Designing a nanobody against a Janthinobacterium phage ABA sandwich domain protein

The nanobody in this tutorial covers a strand, an adjoining loop and the end of the last helix of its target, a phage ABA sandwich domain-containing protein from Janthinobacterium. This surface mixes exposed backbone with hydrophobic and acidic side chains.

Target sequence: MKNHENKIAANKRLAELLGWTNIAEVGGALVGTPPAGAAESRGQALVPDWMSDWAAAGLLVVEHRVDLEWSHDGQDVVAIINRSDMYGKFPVLLGDFSTPDEAARAAVVRAVTELVGCS

Starting nanobody: EVQLVESGGGLVQPGGSLRLSCAASGFTFDEYVMSWVRQAPGKGLEWVATISGTGHLMYYVDSVKGRFTISRDNAKKSLYLQMNSLRAEDTAVYYCARDKSNKLRGKGPADIDHRGQGTLVTVSS

Structure prediction before any mutation:
């Protein structure tokens, strides 16, 4: 279950940076109060599972213009921030994950987490 | 005590290259945003490049994009600036600066809590 714990920690950190509050793990999922301006009520909601769910991660990709690059040697996937004022590369080893999908989502989450934390 | 020591400056012809280094001590280096700032003769400070604590996210002023690369080695507690395609207007004293915030853009003098004594870069025929 270390992979699950790593996913929960990564999702929780990003949620905190995006303005989620009162975050708790319930039944293997994260629940919390959405940031101001969310379409939902002031009650609790599920935190998106960016680490496991392409529908969630895909919104991050589009919102933050994250590029994905697969290394020539086939060992890494790299999330890339390349905006007019900011640049960054966030490599993830494919061998550290069960699937390339998990690695790619992890790279996206790492990039967005640092971008939001530094903005 | 926080110490930042720049090196690698010198005289170079236009189109040439230099690599600046900054040795950091007295603080947990990887926890801080770091910047290179420069001061041309008779001018104020200009932020050249800023890098996140992890070294993965960088910001550059427009005039140096594509020519300068900021990097860091957290194991060696060192900050670097690779300067290529140097121009006369790059002539300045370059300072290694520790940032008291976690932000990369919108930098001003209030964001620096420590800087070194600087290293002079002269780009001249």
């Amino acid at each position: 279950m270390k992979n699950h714990e790593n996913k929960i920690a990564a999702n929780k950190r990003l949620a905190e940076l995006l303005g989620w509050t009162n975050i708790a793990e319930v039944g293997g999922a994260l629940v919390g109060t959405p940031p101001a301006g969310a379409a939902e009520s002031r009650g609790q909601a599920l935190v998106p599972d960016w680490m496991s769910d392409w529908a969630a991660a895909g919104l991050l990709v589009v919102e933050h213009r994250v590029d994905l690059e697969w290394s020539h040697d086939g060992q890494d996937v790299v999330a890339i921030i390349n905006r007019s004022d900011m640049y960054g590369k966030f490599p993830v080893l494919l061998g550290d994950f069960s699937t390339p999908d998990e690695a790619a989502r992890a790279a996206v989450v790492r990039a967005v987490t640092e971008l939001v934390g530094c903005s | 005590e926080v110490q930042l020591v720049e090196s690698g400056g010198g005289l170079v012809q236009p189109g040439g290259s230099l690599r600046l280094s900054c040795a950091a001590s007295g603080f947990t280096f990887d926890e801080y945003v770091m910047s290179w700032v420069r001061q041309a003769p008779g001018k104020g400070l200009e932020w050249v490049a800023t890098i996140s604590g992890t070294g993965h996210l960088m910001y550059y002023v427009d005039s140096v994009k594509g020519r300068f690369t900021i990097s860091r080695d957290n194991a060696k507690k060192s900050l670097y600036l690779q300067m290529n395609s140097l121009r006369a207007e790059d002539t300045a004293v370059y300072y290694c600066a520790r940032d008291k915030s976690n932000k990369l853009r919108g930098k001003g003098p209030a964001d620096i809590d420590h800087r070194g004594q600087g290293t002079l870069v002269t780009v001249s025929s």

All structures and outcomes here are computed predictions, unconfirmed by experiment. Numbering runs sequentially along each chain rather than following an antibody scheme. The binder reaches the target mainly through its CDR2 and CDR3 loops, and each step makes substitutions in the best binder so far, the running best.

Step 1. What do His56Leu and Tyr59Trp, both in CDR2, do to the starting design?

Result: The variant ranks far lower. Originally, His56 rests on target Phe90 and shares a backbone hydrogen bond with target Lys89, while Tyr59 lies against target Asp85. The variant cannot be placed reliably, so contacts cannot explain the loss.

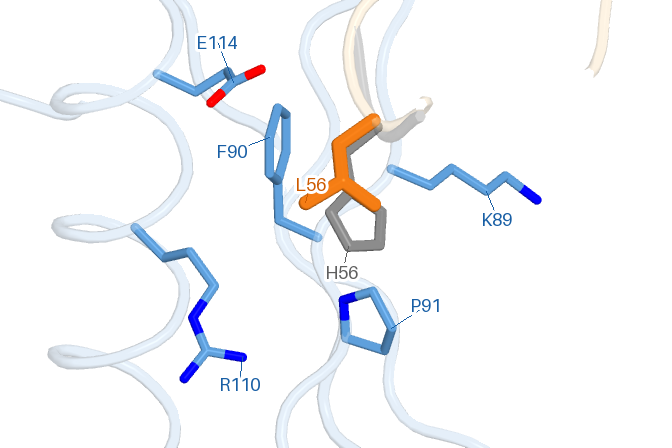
His56Leu near target Lys89 and Phe90, with the old side chain gray, the new one orange and target residues blue. Dashes in these pictures mark polar contacts in a single prediction; the text follows the consensus of the predictions, so the two can differ.

Step 2. What about His56Tyr together with Asp99Leu in CDR3?

Result: The pair is predicted to be beneficial and enters the running best. Tyr56 stays against target Phe90 but loses the backbone bond to target Lys89. Neither residue at position 99 touches the target steadily. The contacts leave the gain unexplained, and neither substitution can be credited alone.

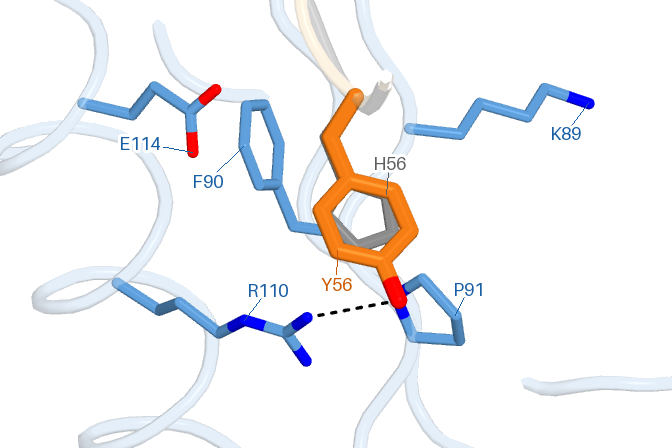
His56Tyr beside target Lys89 and Phe90.

Step 3. How does CDR3 respond to Asn102Lys and Arg105Pro?

Result: The design is predicted to bind much worse. Asn102 only grazes target Gly117 and Cys118, whereas Arg105 lies on target Met86 and forms a salt bridge with target Asp85. No dependable complex emerges, perhaps partly because proline cannot supply that charge pairing.

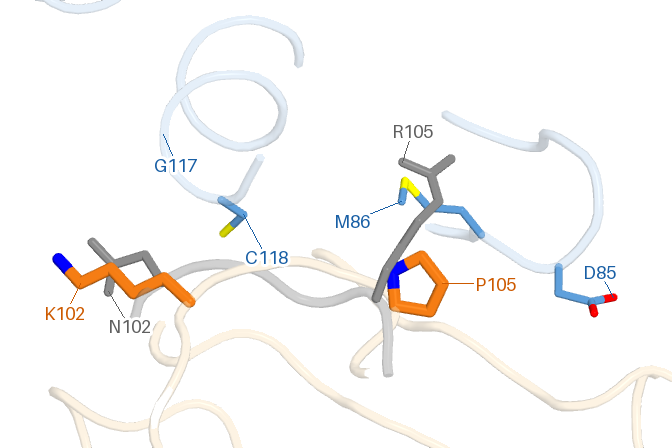
Arg105Pro and Asn102Lys with target Asp85, Met86, Gly117 and Cys118.

Step 4. What follows from Leu57Trp in CDR2 plus Arg105Lys?

Result: This pair ranks far lower. Leu57 nestles among target Ile81, Met86, Phe90, Glu114, Leu115 and Cys118, between strand and helix. Tryptophan may be too bulky there, but the variant's placement is uncertain and the lysine may contribute.

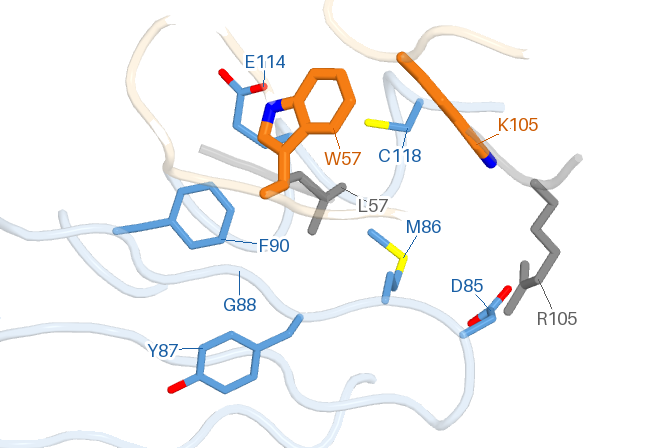
Leu57Trp and Arg105Lys with target Asp85, Met86, Phe90 and Cys118.

Step 5. How do two aromatic substitutions in CDR3, Asn102Trp and Leu104Tyr, fare?

Result: They are predicted to be strongly deleterious. Leu104 fits against target Met86 and Cys118 and bonds to the latter backbone to backbone. Large rings may disturb that close approach, though there is no trustworthy complex to inspect.

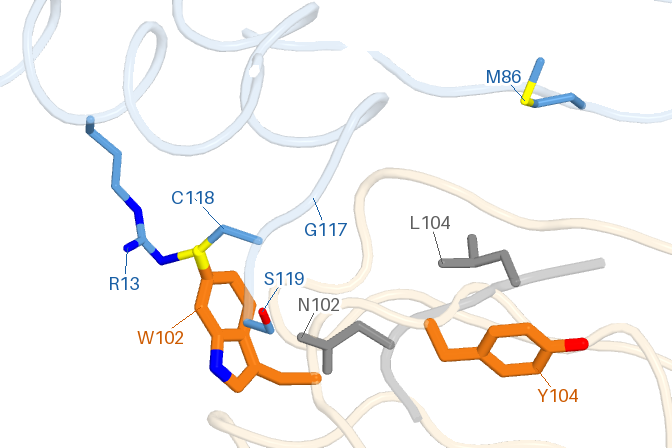
Asn102Trp and Leu104Tyr near target Met86, Gly117 and Cys118.

Step 6. What does Gly106Pro in CDR3 do alone?

Result: The design ranks higher and becomes the running best. Neither residue makes lasting contact with the target, but the binder's framework residue Tyr60 gains a backbone hydrogen bond with target Asp85. Proline restricts a backbone that glycine leaves flexible, so it may steady the loop in a useful shape.

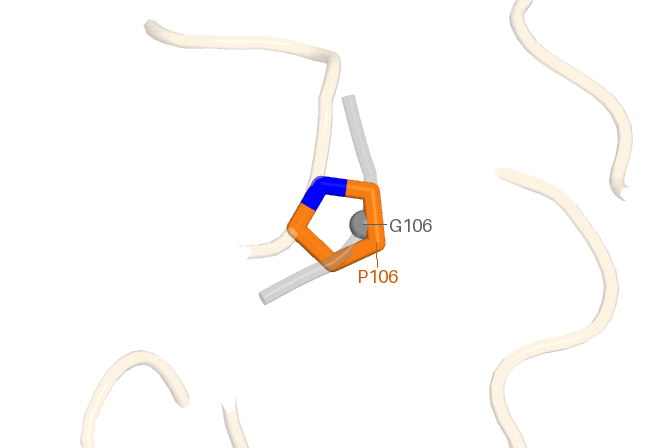
Gly106Pro, with no target residue near enough to draw.

Step 7. What happens with Thr54Ile and Tyr56Asn in CDR2?

Result: The variant is predicted to bind worse. Ile54 still touches target Glu114 but lacks the hydroxyl with which threonine bonds to it. Asn56 keeps contact with target Phe90 and adds hydrogen bonds to the backbone of target Lys89, which apparently do not make up for what the pair removes.

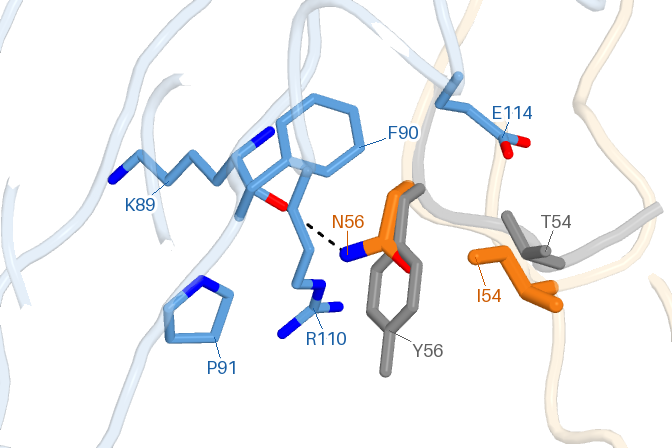
Tyr56Asn and Thr54Ile with target Lys89, Phe90 and Glu114.

Step 8. What is the effect of Leu104Phe by itself?

Result: It ranks far lower. Leucine's fit against target Met86 and Cys118 gives way to an uncertain placement. Phenylalanine is also hydrophobic, so size or shape probably matters here, consistent with the tyrosine in step 5.

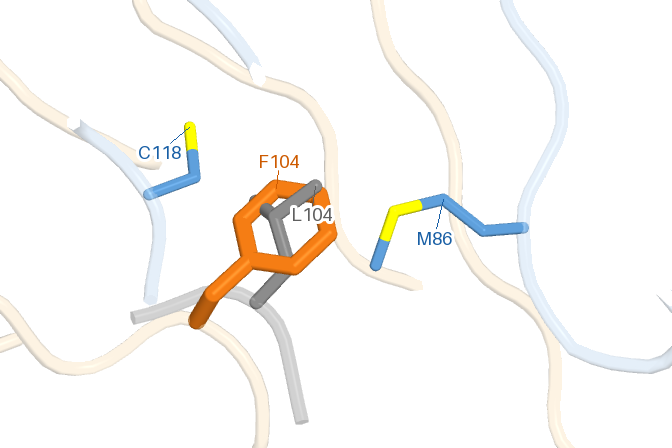
Leu104Phe beside target Met86 and Cys118.

Step 9. Where do Met58Val in CDR2 and Arg105Asp leave the design?

Result: It is predicted to bind much worse. Val58 preserves the backbone bond with target Tyr87 and also rests against it. Asp105 loses arginine's contacts with target Asp85 and Met86. Swapping a salt bridge for like charges is the likelier cause, although the two substitutions are not separated.

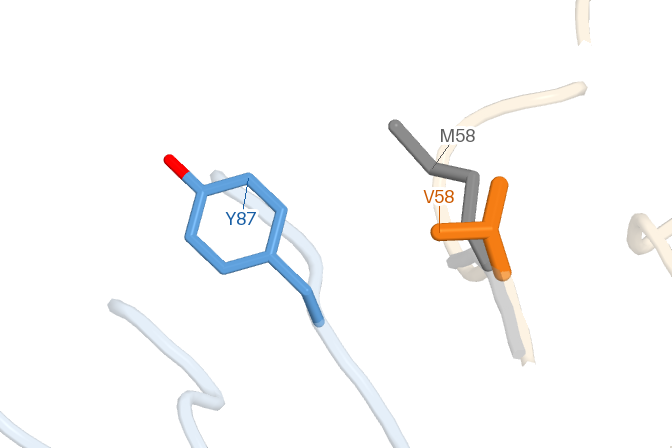
Met58Val beside target Tyr87.

Step 10. What do Tyr56Leu and Tyr59Trp do to the running best?

Result: The design ranks higher, and both are carried forward. Leu56 maintains contact with target Phe90. Trp59 lies on target Asp85 as tyrosine does, but also hydrogen bonds to it and reaches target Met86, plausibly thanks to its broader ring and NH donor. This design differs from the step 1 variant only by Leu99 and Pro106, so the same residues can fare very differently in another background.

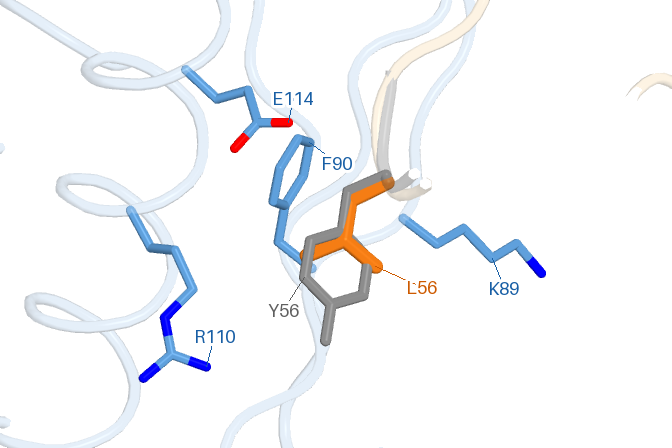
Tyr56Leu near target Lys89 and Phe90.

Step 11. How does Ser52Ile in CDR2 turn out?

Result: It is predicted to be highly deleterious. Ser52 donates a hydrogen bond to target Glu114, and the variant finds no reliable position. Isoleucine probably both removes that bond and crowds the acidic side chain.

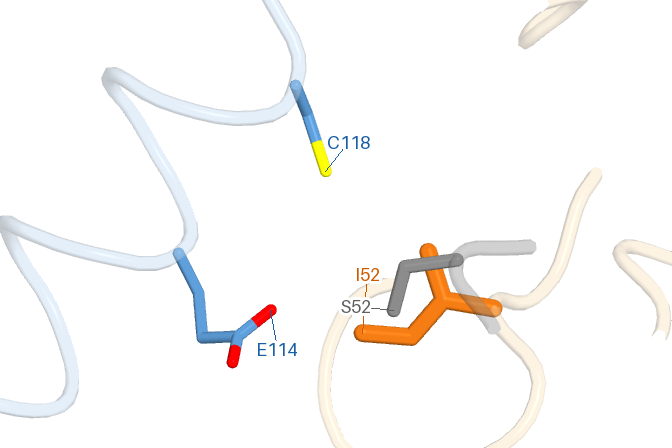
Ser52Ile with target Glu114 and Cys118.

Step 12. What comes of Leu57Val with Asn102Leu?

Result: The combination ranks far lower. Val57 still touches target Phe90, Glu114 and Cys118 but no longer reaches target Ile81 and Leu115. Leu102 loses the hydrogen bond that Asn102 now makes to the backbone of target Gly117. Either loss could matter.

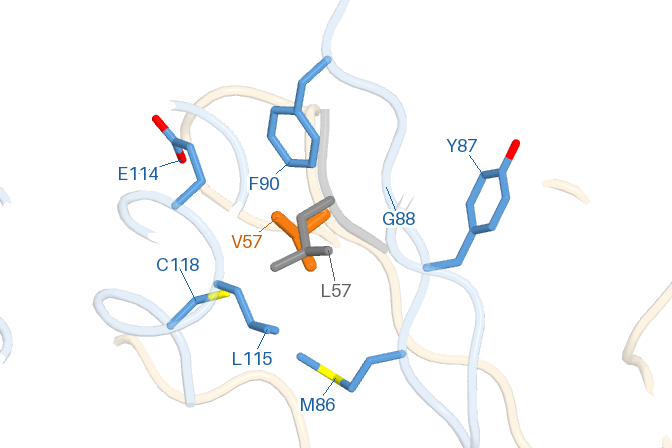
Leu57Val among target Phe90, Glu114, Leu115 and Cys118.

Step 13. What about Leu56Thr and Arg105Lys?

Result: Predicted binding is much worse. Thr56 stays on target Phe90 and bonds to target Glu114, and binder Lys65 gains a bond to the backbone of target Arg83. Lys105 keeps the salt bridge but loses arginine's close fit against target Asp85 and Met86. Binder Trp59 also loses its hydrogen bond and its contact with target Met86, and binder Thr54 its packing against target Glu114. Keeping the charge and adding polar bonds apparently cannot offset this looser fit.

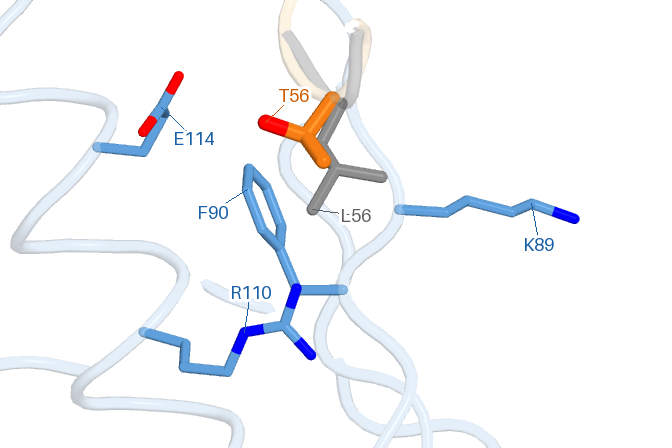
Leu56Thr near target Phe90 and Glu114.

Step 14. How do the neighbouring substitutions Leu56Asn and Leu57Phe fare?

Result: They rank far lower. Both leucines touch target Phe90, and without them no convincing complex forms. The ring may fit poorly between strand and helix, though its effect is not isolated.

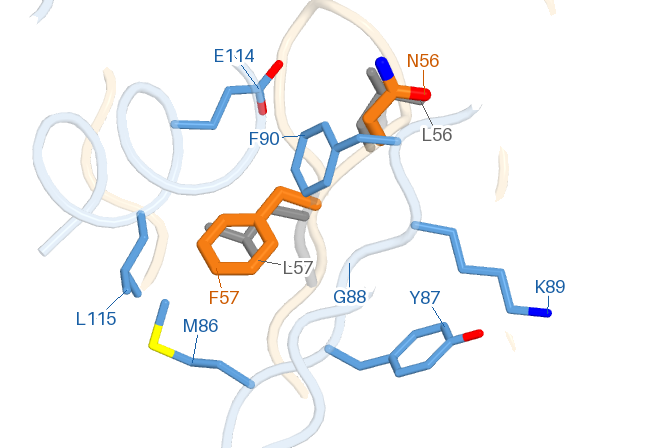
Leu57Phe and Leu56Asn with target Phe90, Glu114 and Leu115.

Step 15. What do Ser52Phe and Trp59Lys bring?

Result: The design is predicted to bind far worse. The pair removes serine's hydroxyl from target Glu114 and tryptophan's ring from target Asp85 and Met86. Either could be responsible, and the new contacts are too uncertain to read.

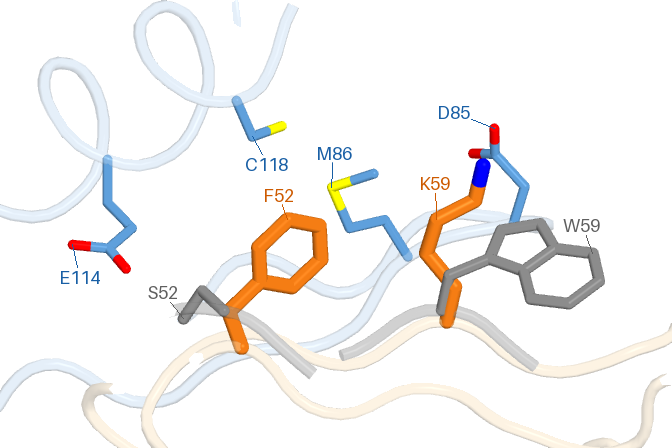
Trp59Lys and Ser52Phe with target Asp85, Met86 and Glu114.

Step 16. What does Arg105Ile do alone?

Result: It is predicted to be deleterious. Ile105 keeps contact with target Met86 but loses the salt bridge to target Asp85, and binder Trp59 slips off that methionine. Hydrophobic contact seems to replace only part of what arginine offers.

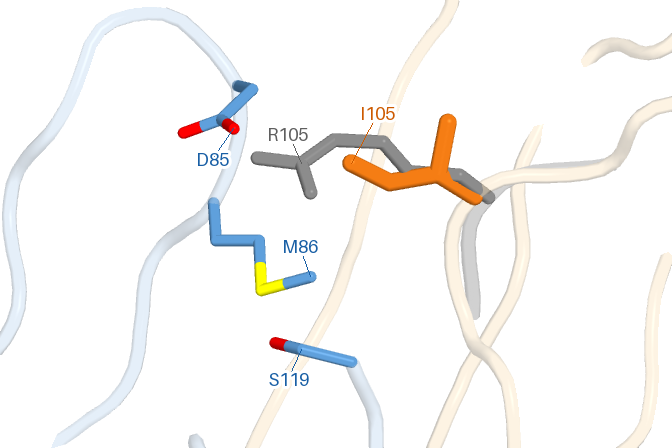
Arg105Ile near target Asp85, Met86 and Ser119.

The best design overall comes from step 10 and carries His56Leu, Tyr59Trp, Asp99Leu and Gly106Pro. It ranks far higher than the start, and its interface is predicted with moderate confidence.

Final nanobody: EVQLVESGGGLVQPGGSLRLSCAASGFTFDEYVMSWVRQAPGKGLEWVATISGTGLLMWYVDSVKGRFTISRDNAKKSLYLQMNSLRAEDTAVYYCARLKSNKLRPKGPADIDHRGQGTLVTVSS

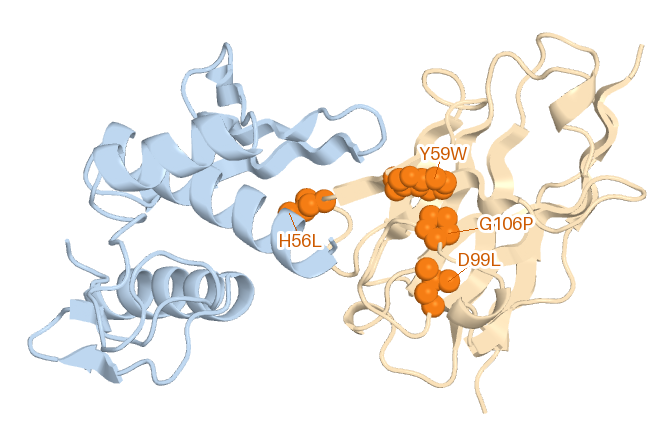
The whole final complex, with the target pale blue, the binder pale orange and side chains that differ from the start as orange spheres.

Against this target, the predictions favor a CDR2 with small hydroxyl side chains, Ser52 and Thr54, facing target Glu114, and with Leu57 filling the space between strand and helix. The backbones of binder Met58 and Tyr60 pair with target Tyr87 and Asp85. Leu56 on target Phe90 and Trp59 on target Asp85 and Met86 are favored as a pair once the binder has Leu99 and Pro106, which themselves make no steady contact.

In CDR3, the predictions favor Leu104 against target Met86 and Cys118, and Arg105, which offers target Asp85 both charge and close packing. Binder Asn102 and Lys103 add hydrogen bonds at the helix end. The substitutions most clearly disfavored are isoleucine at binder position 52 or 105 and phenylalanine at 104. Paired substitutions also argue, less directly, against resizing Leu57, removing the hydroxyl of Thr54, or replacing Arg105 even with lysine.